Engineer: The target is a bacterial Archease domain-containing protein.

Target sequence: MKRYRVFDHTADLGIEVFGKTQADLFSRAALALFDLLVEGVDAQTTASTEARKLVIDGADSADLFVNFLREILYLFNGEGFLLTECRIAQIAERRLRADIRGRRYDARKDRVKTEIKAVTYHQAAVVQTARGWQGRVVFDV

Starting minibinder: MRLRFRYGKANILKDAKEQYKKVKKKYPDNEDKRRAYFHLMQYLYDNFRKIKKGEVLDIVGYRFIVIEKNEKEIVIEPLD

Backbone model:
């Protein structure tokens, strides 16, 4: 069962993510980004994992969402950190704190599915609905 | 380090990818600087039409200055 929906937008890639809470939405979005980036979870998950803490600021919930995903993208594209777990410890309109775990990307074992170059503000939104929370974001690929 | 980008959305993406390789080589032991340069490149991608020569950019606590902005290129240096 997919926890997000992909929509195509010319030379871009958009996702729509749902969560029961705002925290759930953000954590699922981070994991969705990695599902797009890298093929499958390594079944041999005995590799060492690294824990990190993130503090992300934003001007509003949509800006916070984009800034959060940009940091997650940085960790992969910039540092080779392959996200495996994400827990939002605290979240408000303008700040979140997250506890994440990941491992080093290994080109011999891991396969990149999609090269994502940027997280954009195009159609970026975080809204509360009757059923929970919905987020939208478009990536340049 | 000094960064140079050919003007335009597609060129900025290409040049950012190349120059970030150089950033990683120059600052192998300073993740905070590597992070700042990565986010600077994201900022440029979003805002290259709006930024002006002489503008100081605050990117996750690091300051950069736009040395040149014209129809051919954008040049940026750190202040920190």
């Amino acid at each position: 069962m997919k926890r997000y929906r992909v929509f195509d937008h010319t030379a871009d890639l958009g996702i729509e993510v749902f969560g029961k809470t705002q925290a759930d939405l953000f954590s699922r979005a981070a994991l969705a980004l990695f599902d797009l980036l890298v093929e499958g979870v390594d079944a041999q998950t005995t590799a060492s994992t690294e824990a990190r803490k993130l503090v992300i600021d934003g001007a509003d919930s949509a800006d916070l969402f984009v800034n959060f995903l940009r940091e997650i993208l940085y960790l992969f594209n910039g540092e080779g950190f392959l996200l495996t777990e994400c827990r939002i410890a605290q979240i408000a309109e303008r700040r979140l704190r997250a506890d994440i775990r990941g491992r080093r990307y290994d080109a011999r074992k891991d396969r990149v599915k999609t090269e994502i170059k940027a997280v954009t503000y195009h159609q970026a939104a975080v809204v509360q609905t009757a059923r929970g929370w919905q987020g939208r974001v478009v990536f340049d690929v | 380090m000094r960064l140079r980008f050919r003007y335009g959305k597609a060129n900025i993406l290409k040049d950012a990818k190349e120059q970030y390789k150089k950033v990683k080589k120059k600052y192998p032991d300073n993740e905070d600087k590597r992070r700042a340069y990565f986010h600077l490149m994201q900022y440029l991608y979003d805002n290259f039409r709006k930024i002006k020569k002489g503008e100081v950019l605050d990117i996750v606590g690091y300051r950069f200055i736009v040395i040149e902005k014209n129809e051919k290129e954008i040049v940026i240096e750190p202040l920190d």

Analyst: Every structure here is predicted, and each effect on binding is a model's judgment of the interface rather than a measurement.

Engineer: What happens with Arg35 to Glu and Tyr45 to Lys, both in the binder's second helix?

Analyst: The mutant is less likely to bind, by the model. Neither it nor the starting design settles into a reliable pose, so contacts cannot explain the difference.

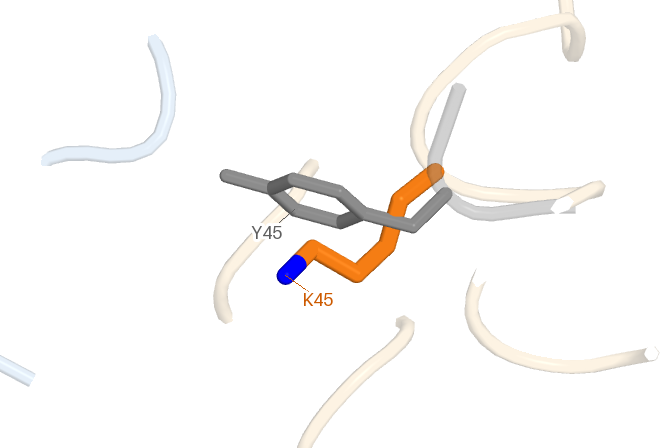
Tyr45 to Lys, with the old binder laid onto the new pose, the old side chain gray and the new orange; target residues would be blue, but none is close enough to draw. Only one of the repeated predictions is pictured each time, with dashes for its possible hydrogen bonds; the text follows the consensus of the predictions, so the two can differ.

Engineer: And Tyr20 to Phe, in the first helix?

Analyst: Predicted binding is essentially unchanged. The ring loses its hydroxyl, the binder's placement stays uncertain, and the starting design remains the incumbent.

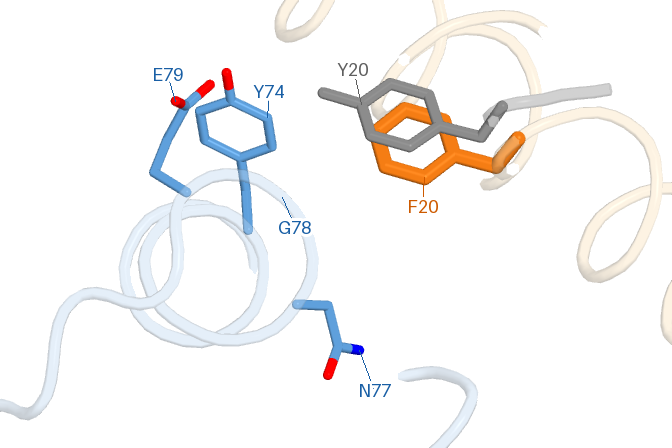
Tyr20 to Phe, with target Tyr74, Asn77, Gly78 and Glu79.

Engineer: How about Arg35 to His?

Analyst: That is computed to be unfavorable. Histidine is shorter and mostly uncharged, but there is no trustworthy pose to show whether that matters.

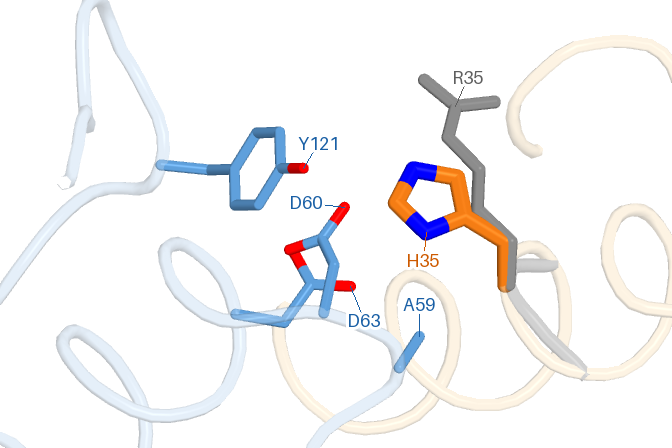
Arg35 to His, with the old binder laid onto the new pose, beside target Ala59, Asp60, Asp63 and Tyr121.

Engineer: What about Glu31 to Met, early in the second helix?

Analyst: It is predicted to impair binding. Trading the acid for a flexible, nonpolar chain leaves the docking unresolved.

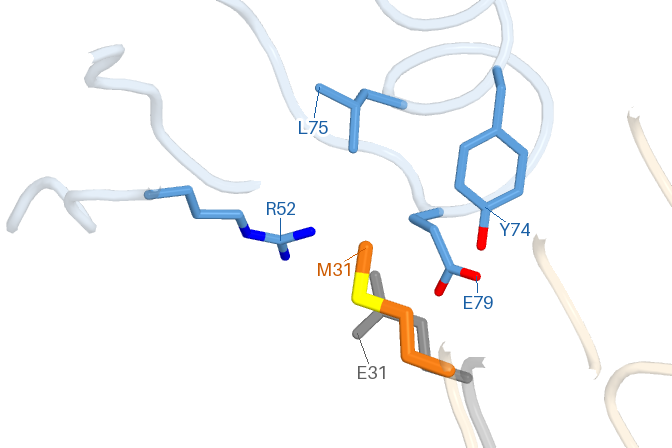
Glu31 to Met, with target Arg52, Tyr74, Leu75 and Glu79.

Engineer: Leu13 to Ile with Lys24 to Pro, both in the first helix?

Analyst: The pair is predicted to destabilize the complex. Both new residues suit helices less well, especially proline, though without a dependable pose that explanation is a guess.

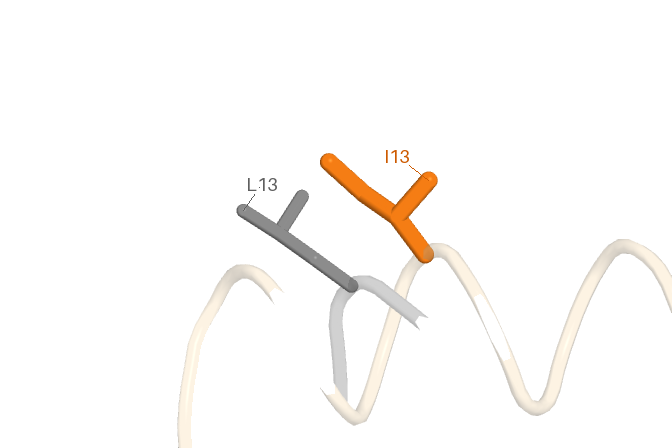
Leu13 to Ile, with the old binder laid onto the new pose and no target residue near enough to draw.

Engineer: Glu31 to Lys together with Arg35 to Gln?

Analyst: By the model, this mutant is less likely to bind. One charge is reversed and another removed, and no credible interface emerges. The starting design is still the incumbent.

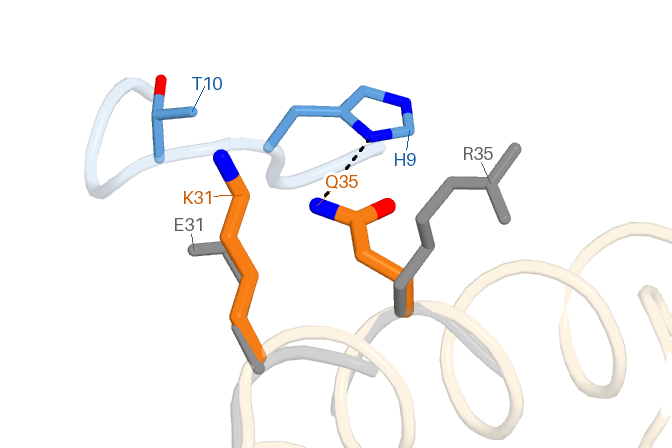
Arg35 to Gln and Glu31 to Lys, with the old binder laid onto the new pose, beside target His9 and Thr10.

Engineer: What does Tyr20 to Phe do alongside Glu31 to Leu?

Analyst: Together they are predicted to improve binding greatly, and both carry forward. A well-defined pose appears. Phe20 rests on target Gly78, while Leu31 lies against target Glu79 and makes a backbone hydrogen bond to target Tyr74.

Phe20 alone made little difference, so Leu31 seems important, though it may need Phe20. Removing an acid near target Glu79 could relieve repulsion. Methionine also removed that acid without helping, so leucine's shape or the pairing probably matters too.

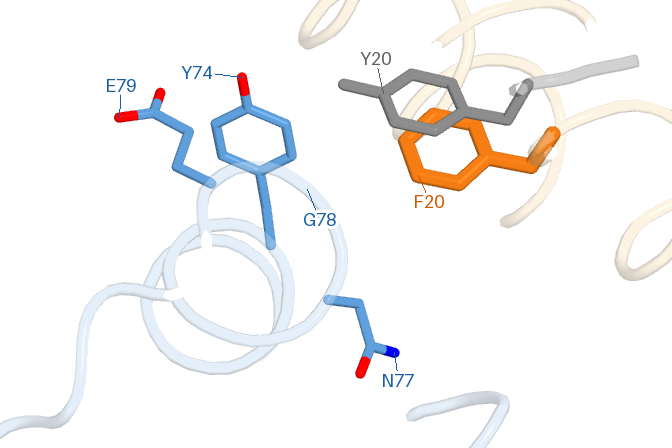
Tyr20 to Phe, with target Tyr74, Asn77, Gly78 and Glu79.

Engineer: And Arg34 to Val, in the second helix?

Analyst: It is computed to be favorable and joins the incumbent. Arg34 lay against target Gly78 and hydrogen-bonded to its backbone, whereas valine only grazes target Tyr74. Elsewhere, binder Phe20 gains contact with target Asn77, and binder Lys17 no longer sits close to the like-charged target Lys117. The smaller side chain may let the helices settle better, outweighing the lost bond.

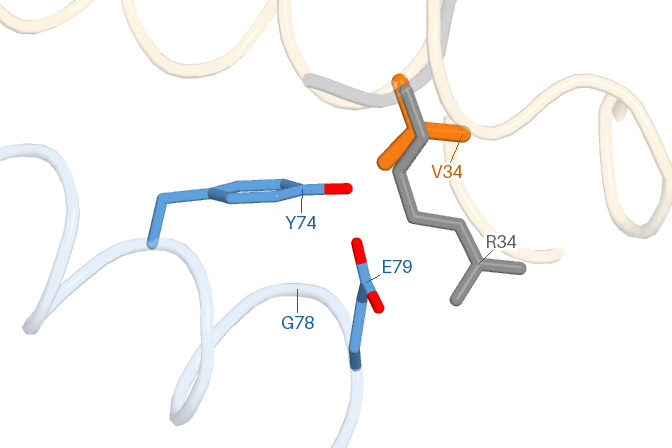
Arg34 to Val, with target Tyr74, Gly78 and Glu79.

Engineer: What of Lys17 to Phe, in the first helix?

Analyst: This is predicted to stabilize the complex, making a new incumbent. Lysine formed a salt bridge with target Glu115. Phenylalanine gives that up but lies against both Glu115 and Lys117 of the target, whose carbon stems plausibly suit a neutral ring.

Binder Val34 now meets target Gly78, and binder Arg35 gains a salt bridge to target Glu79. In exchange, Leu31 loses its backbone bond, and binder Arg35 and His39 stop packing against target Glu71 and Arg70, respectively.

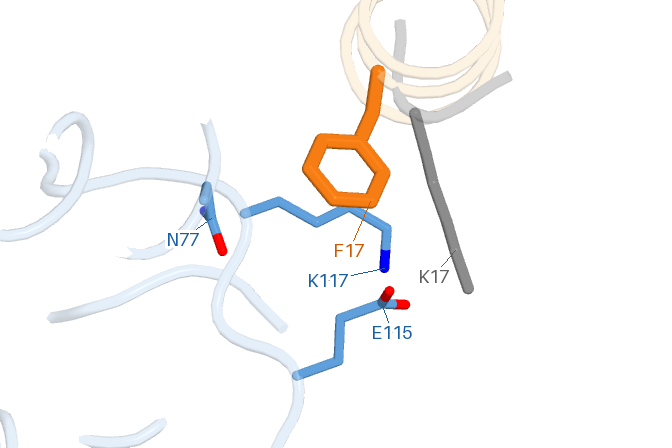
Lys17 to Phe, with target Asn77, Glu115 and Lys117.

Engineer: Leu31 to Pro combined with Arg35 to Tyr?

Analyst: The mutant is far less likely to bind, by the model. Arg35 formed salt bridges with target Glu71 and Glu79 while lying against target Tyr74. Tyrosine touches Tyr74 and hydrogen-bonds to Glu71, but offers no positive charge. Proline loses leucine's contact with Glu79 and just brushes Tyr74. The pose shifts, and binder Val34 leaves target Gly78. Either substitution could be responsible.

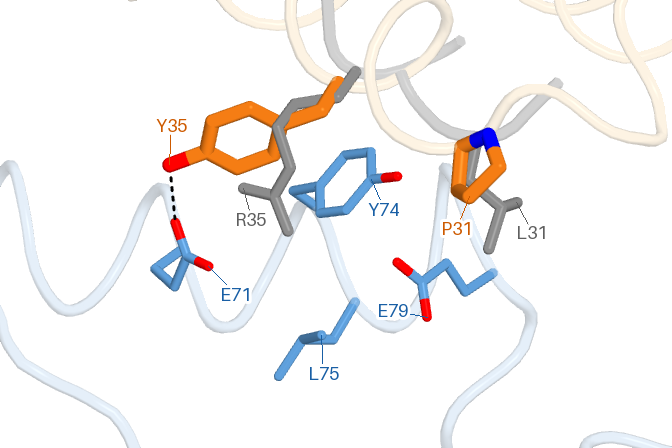
Arg35 to Tyr and Leu31 to Pro, with target Glu71, Tyr74, Leu75 and Glu79.

Engineer: And Arg35 to Met on its own?

Analyst: It is predicted to impair binding severely. The binder no longer has a reliable pose. Methionine keeps much of arginine's length but cannot pair with the two target glutamates, which suggests that charge matters here.

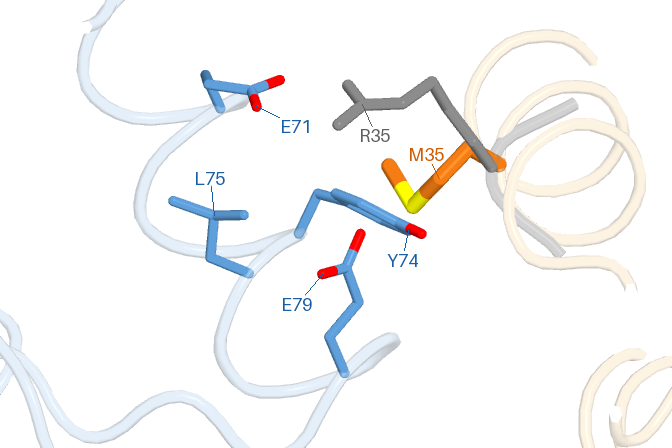
Arg35 to Met, laid onto the earlier design's pose, with target Glu71, Tyr74, Leu75 and Glu79.

Engineer: How does Arg35 to Val fare?

Analyst: It is computed to be strongly unfavorable, and the placement again becomes uncertain. Valine has neither the charge nor the reach to bridge those acids. The incumbent keeps Arg35.

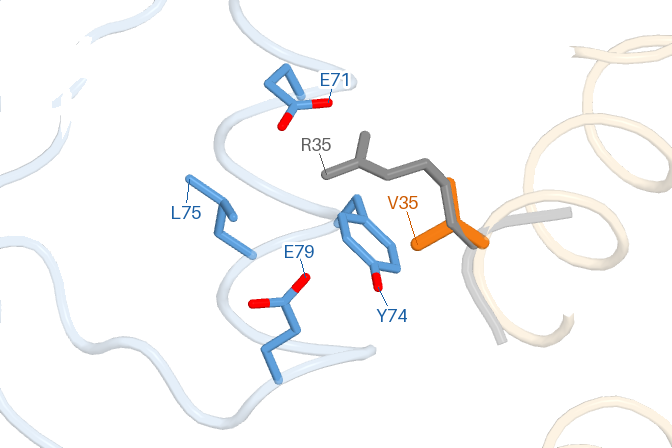
Arg35 to Val, laid onto the earlier design's pose, with target Glu71, Tyr74, Leu75 and Glu79.

Engineer: Lys9 to Glu in the first helix, with Tyr45 to Leu in the second?

Analyst: The mutant is more likely to bind, by the model, and becomes the incumbent. Lys9 had no consistent target contact, while Glu9 sits near the like-charged target Asp140. Tyr45 lay against target Ala118, Thr120 and Asp140, hydrogen-bonding to the last; leucine only skims Ala118 and Asp140. Binder Gln42 does gain contact with Ala118, but the contacts do not really explain the gain, and neither substitution can be credited alone.

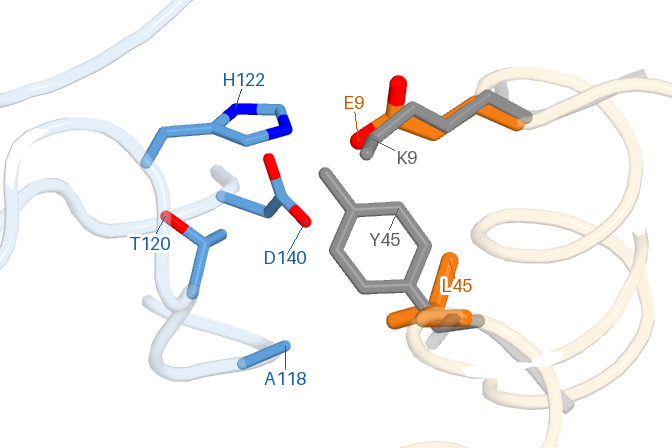
Tyr45 to Leu and Lys9 to Glu, with target Ala118, Thr120, His122 and Asp140.

Engineer: What about Lys24 to Val, in the first helix?

Analyst: It is predicted to destabilize the complex greatly. Lys24 hydrogen-bonded to the backbone of target Asn77 and lay against target Gly78. Valine hardly reaches either, and binder Arg35 loses its salt bridge to target Glu79.

New contacts do not compensate: binder Phe17 meets target Asn77, binder His39 hydrogen-bonds to target Glu71, and binder Gln42 bonds to the backbone of target Lys117. Lysine's long chain and amine probably anchor the binder at the end of the target helix.

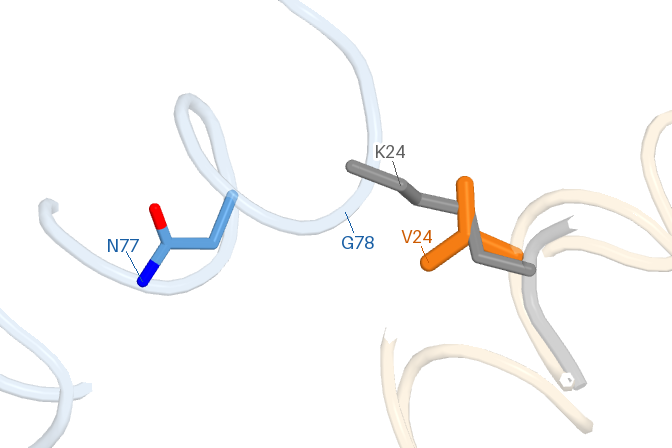
Lys24 to Val, with target Asn77 and Gly78.

Engineer: Leu13 to Met with Lys24 to Glu?

Analyst: That combination is computed to be highly unfavorable. Met13 keeps leucine's contacts with target Lys117 and Asp140 and adds target Ala118. Binder His39 bonds to target Glu71, and binder Glu9 is no longer close to Asp140. But Glu24 cannot donate lysine's hydrogen bond and scarcely meets target Asn77 and Gly78, and Arg35 again loses target Glu79. The resemblance to the Val24 mutant points toward position 24, although Met13's own effect is unknown.

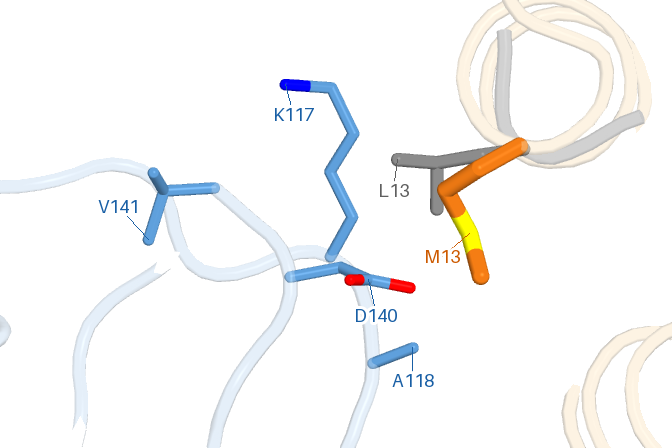
Leu13 to Met, with target Lys117, Ala118, Asp140 and Val141.

Engineer: And Lys24 to Asn with Asp46 to Arg, in the second helix?

Analyst: They are predicted to impair binding heavily, and no dependable pose survives. Asp46 formed a salt bridge with target Arg70 and lay against target Tyr121, so arginine there could turn attraction into repulsion. Asparagine may also be too short to replace lysine's bond to target Asn77. Their shares cannot be separated, and the incumbent stands.

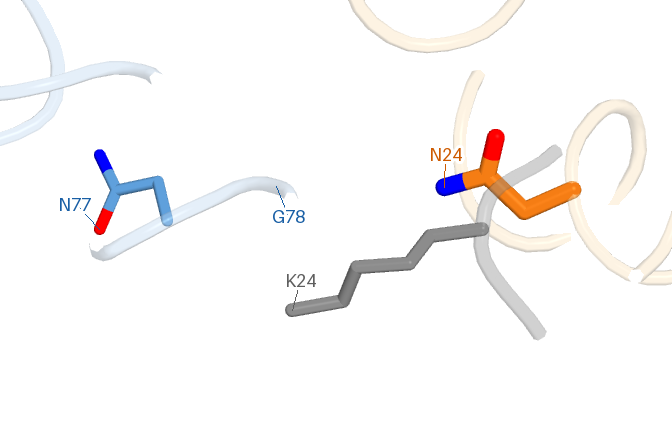
Lys24 to Asn, laid onto the earlier design's pose, with target Asn77 and Gly78.

Engineer: Which design comes out best overall?

Analyst: The one carrying Lys9 to Glu, Lys17 to Phe, Tyr20 to Phe, Glu31 to Leu, Arg34 to Val and Tyr45 to Leu. By the model, it is far more likely to bind than the start, and its interface is confidently predicted.

Final sequence: MRLRFRYGEANILKDAFEQFKKVKKKYPDNLDKVRAYFHLMQYLLDNFRKIKKGEVLDIVGYRFIVIEKNEKEIVIEPLD

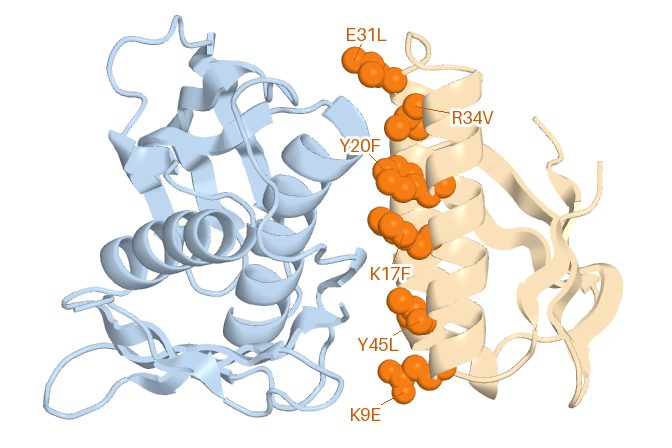
The whole final complex, with the target pale blue, the binder pale orange and side chains that differ from the start as orange spheres.

Engineer: So what does this target want from a binder?

Analyst: The predictions favor nonpolar side chains around the target's helical stretch from Leu73 to Glu79: binder Phe20, Leu31, a compact Val34, and the unvaried Phe38. Beside them, binder Leu13 and Phe17 cover target Lys117, with the ring preferred over lysine at 17.

They also favor well-placed charges. Binder Arg35 bridges target Glu71 and Glu79, and binder Lys24 reaches the backbone of target Asn77. Binder Asp46 pairs with target Arg70 and binder Gln42 bonds to the backbone of target Val119, though neither is tested alone. Glu9 and Leu45 are supported only as a pair.

The changes to avoid, by the model, are removing the positive charge at 35 and putting a shorter or acidic residue at 24. More tentatively, avoid proline at 24 or 31 and a positive charge at 46.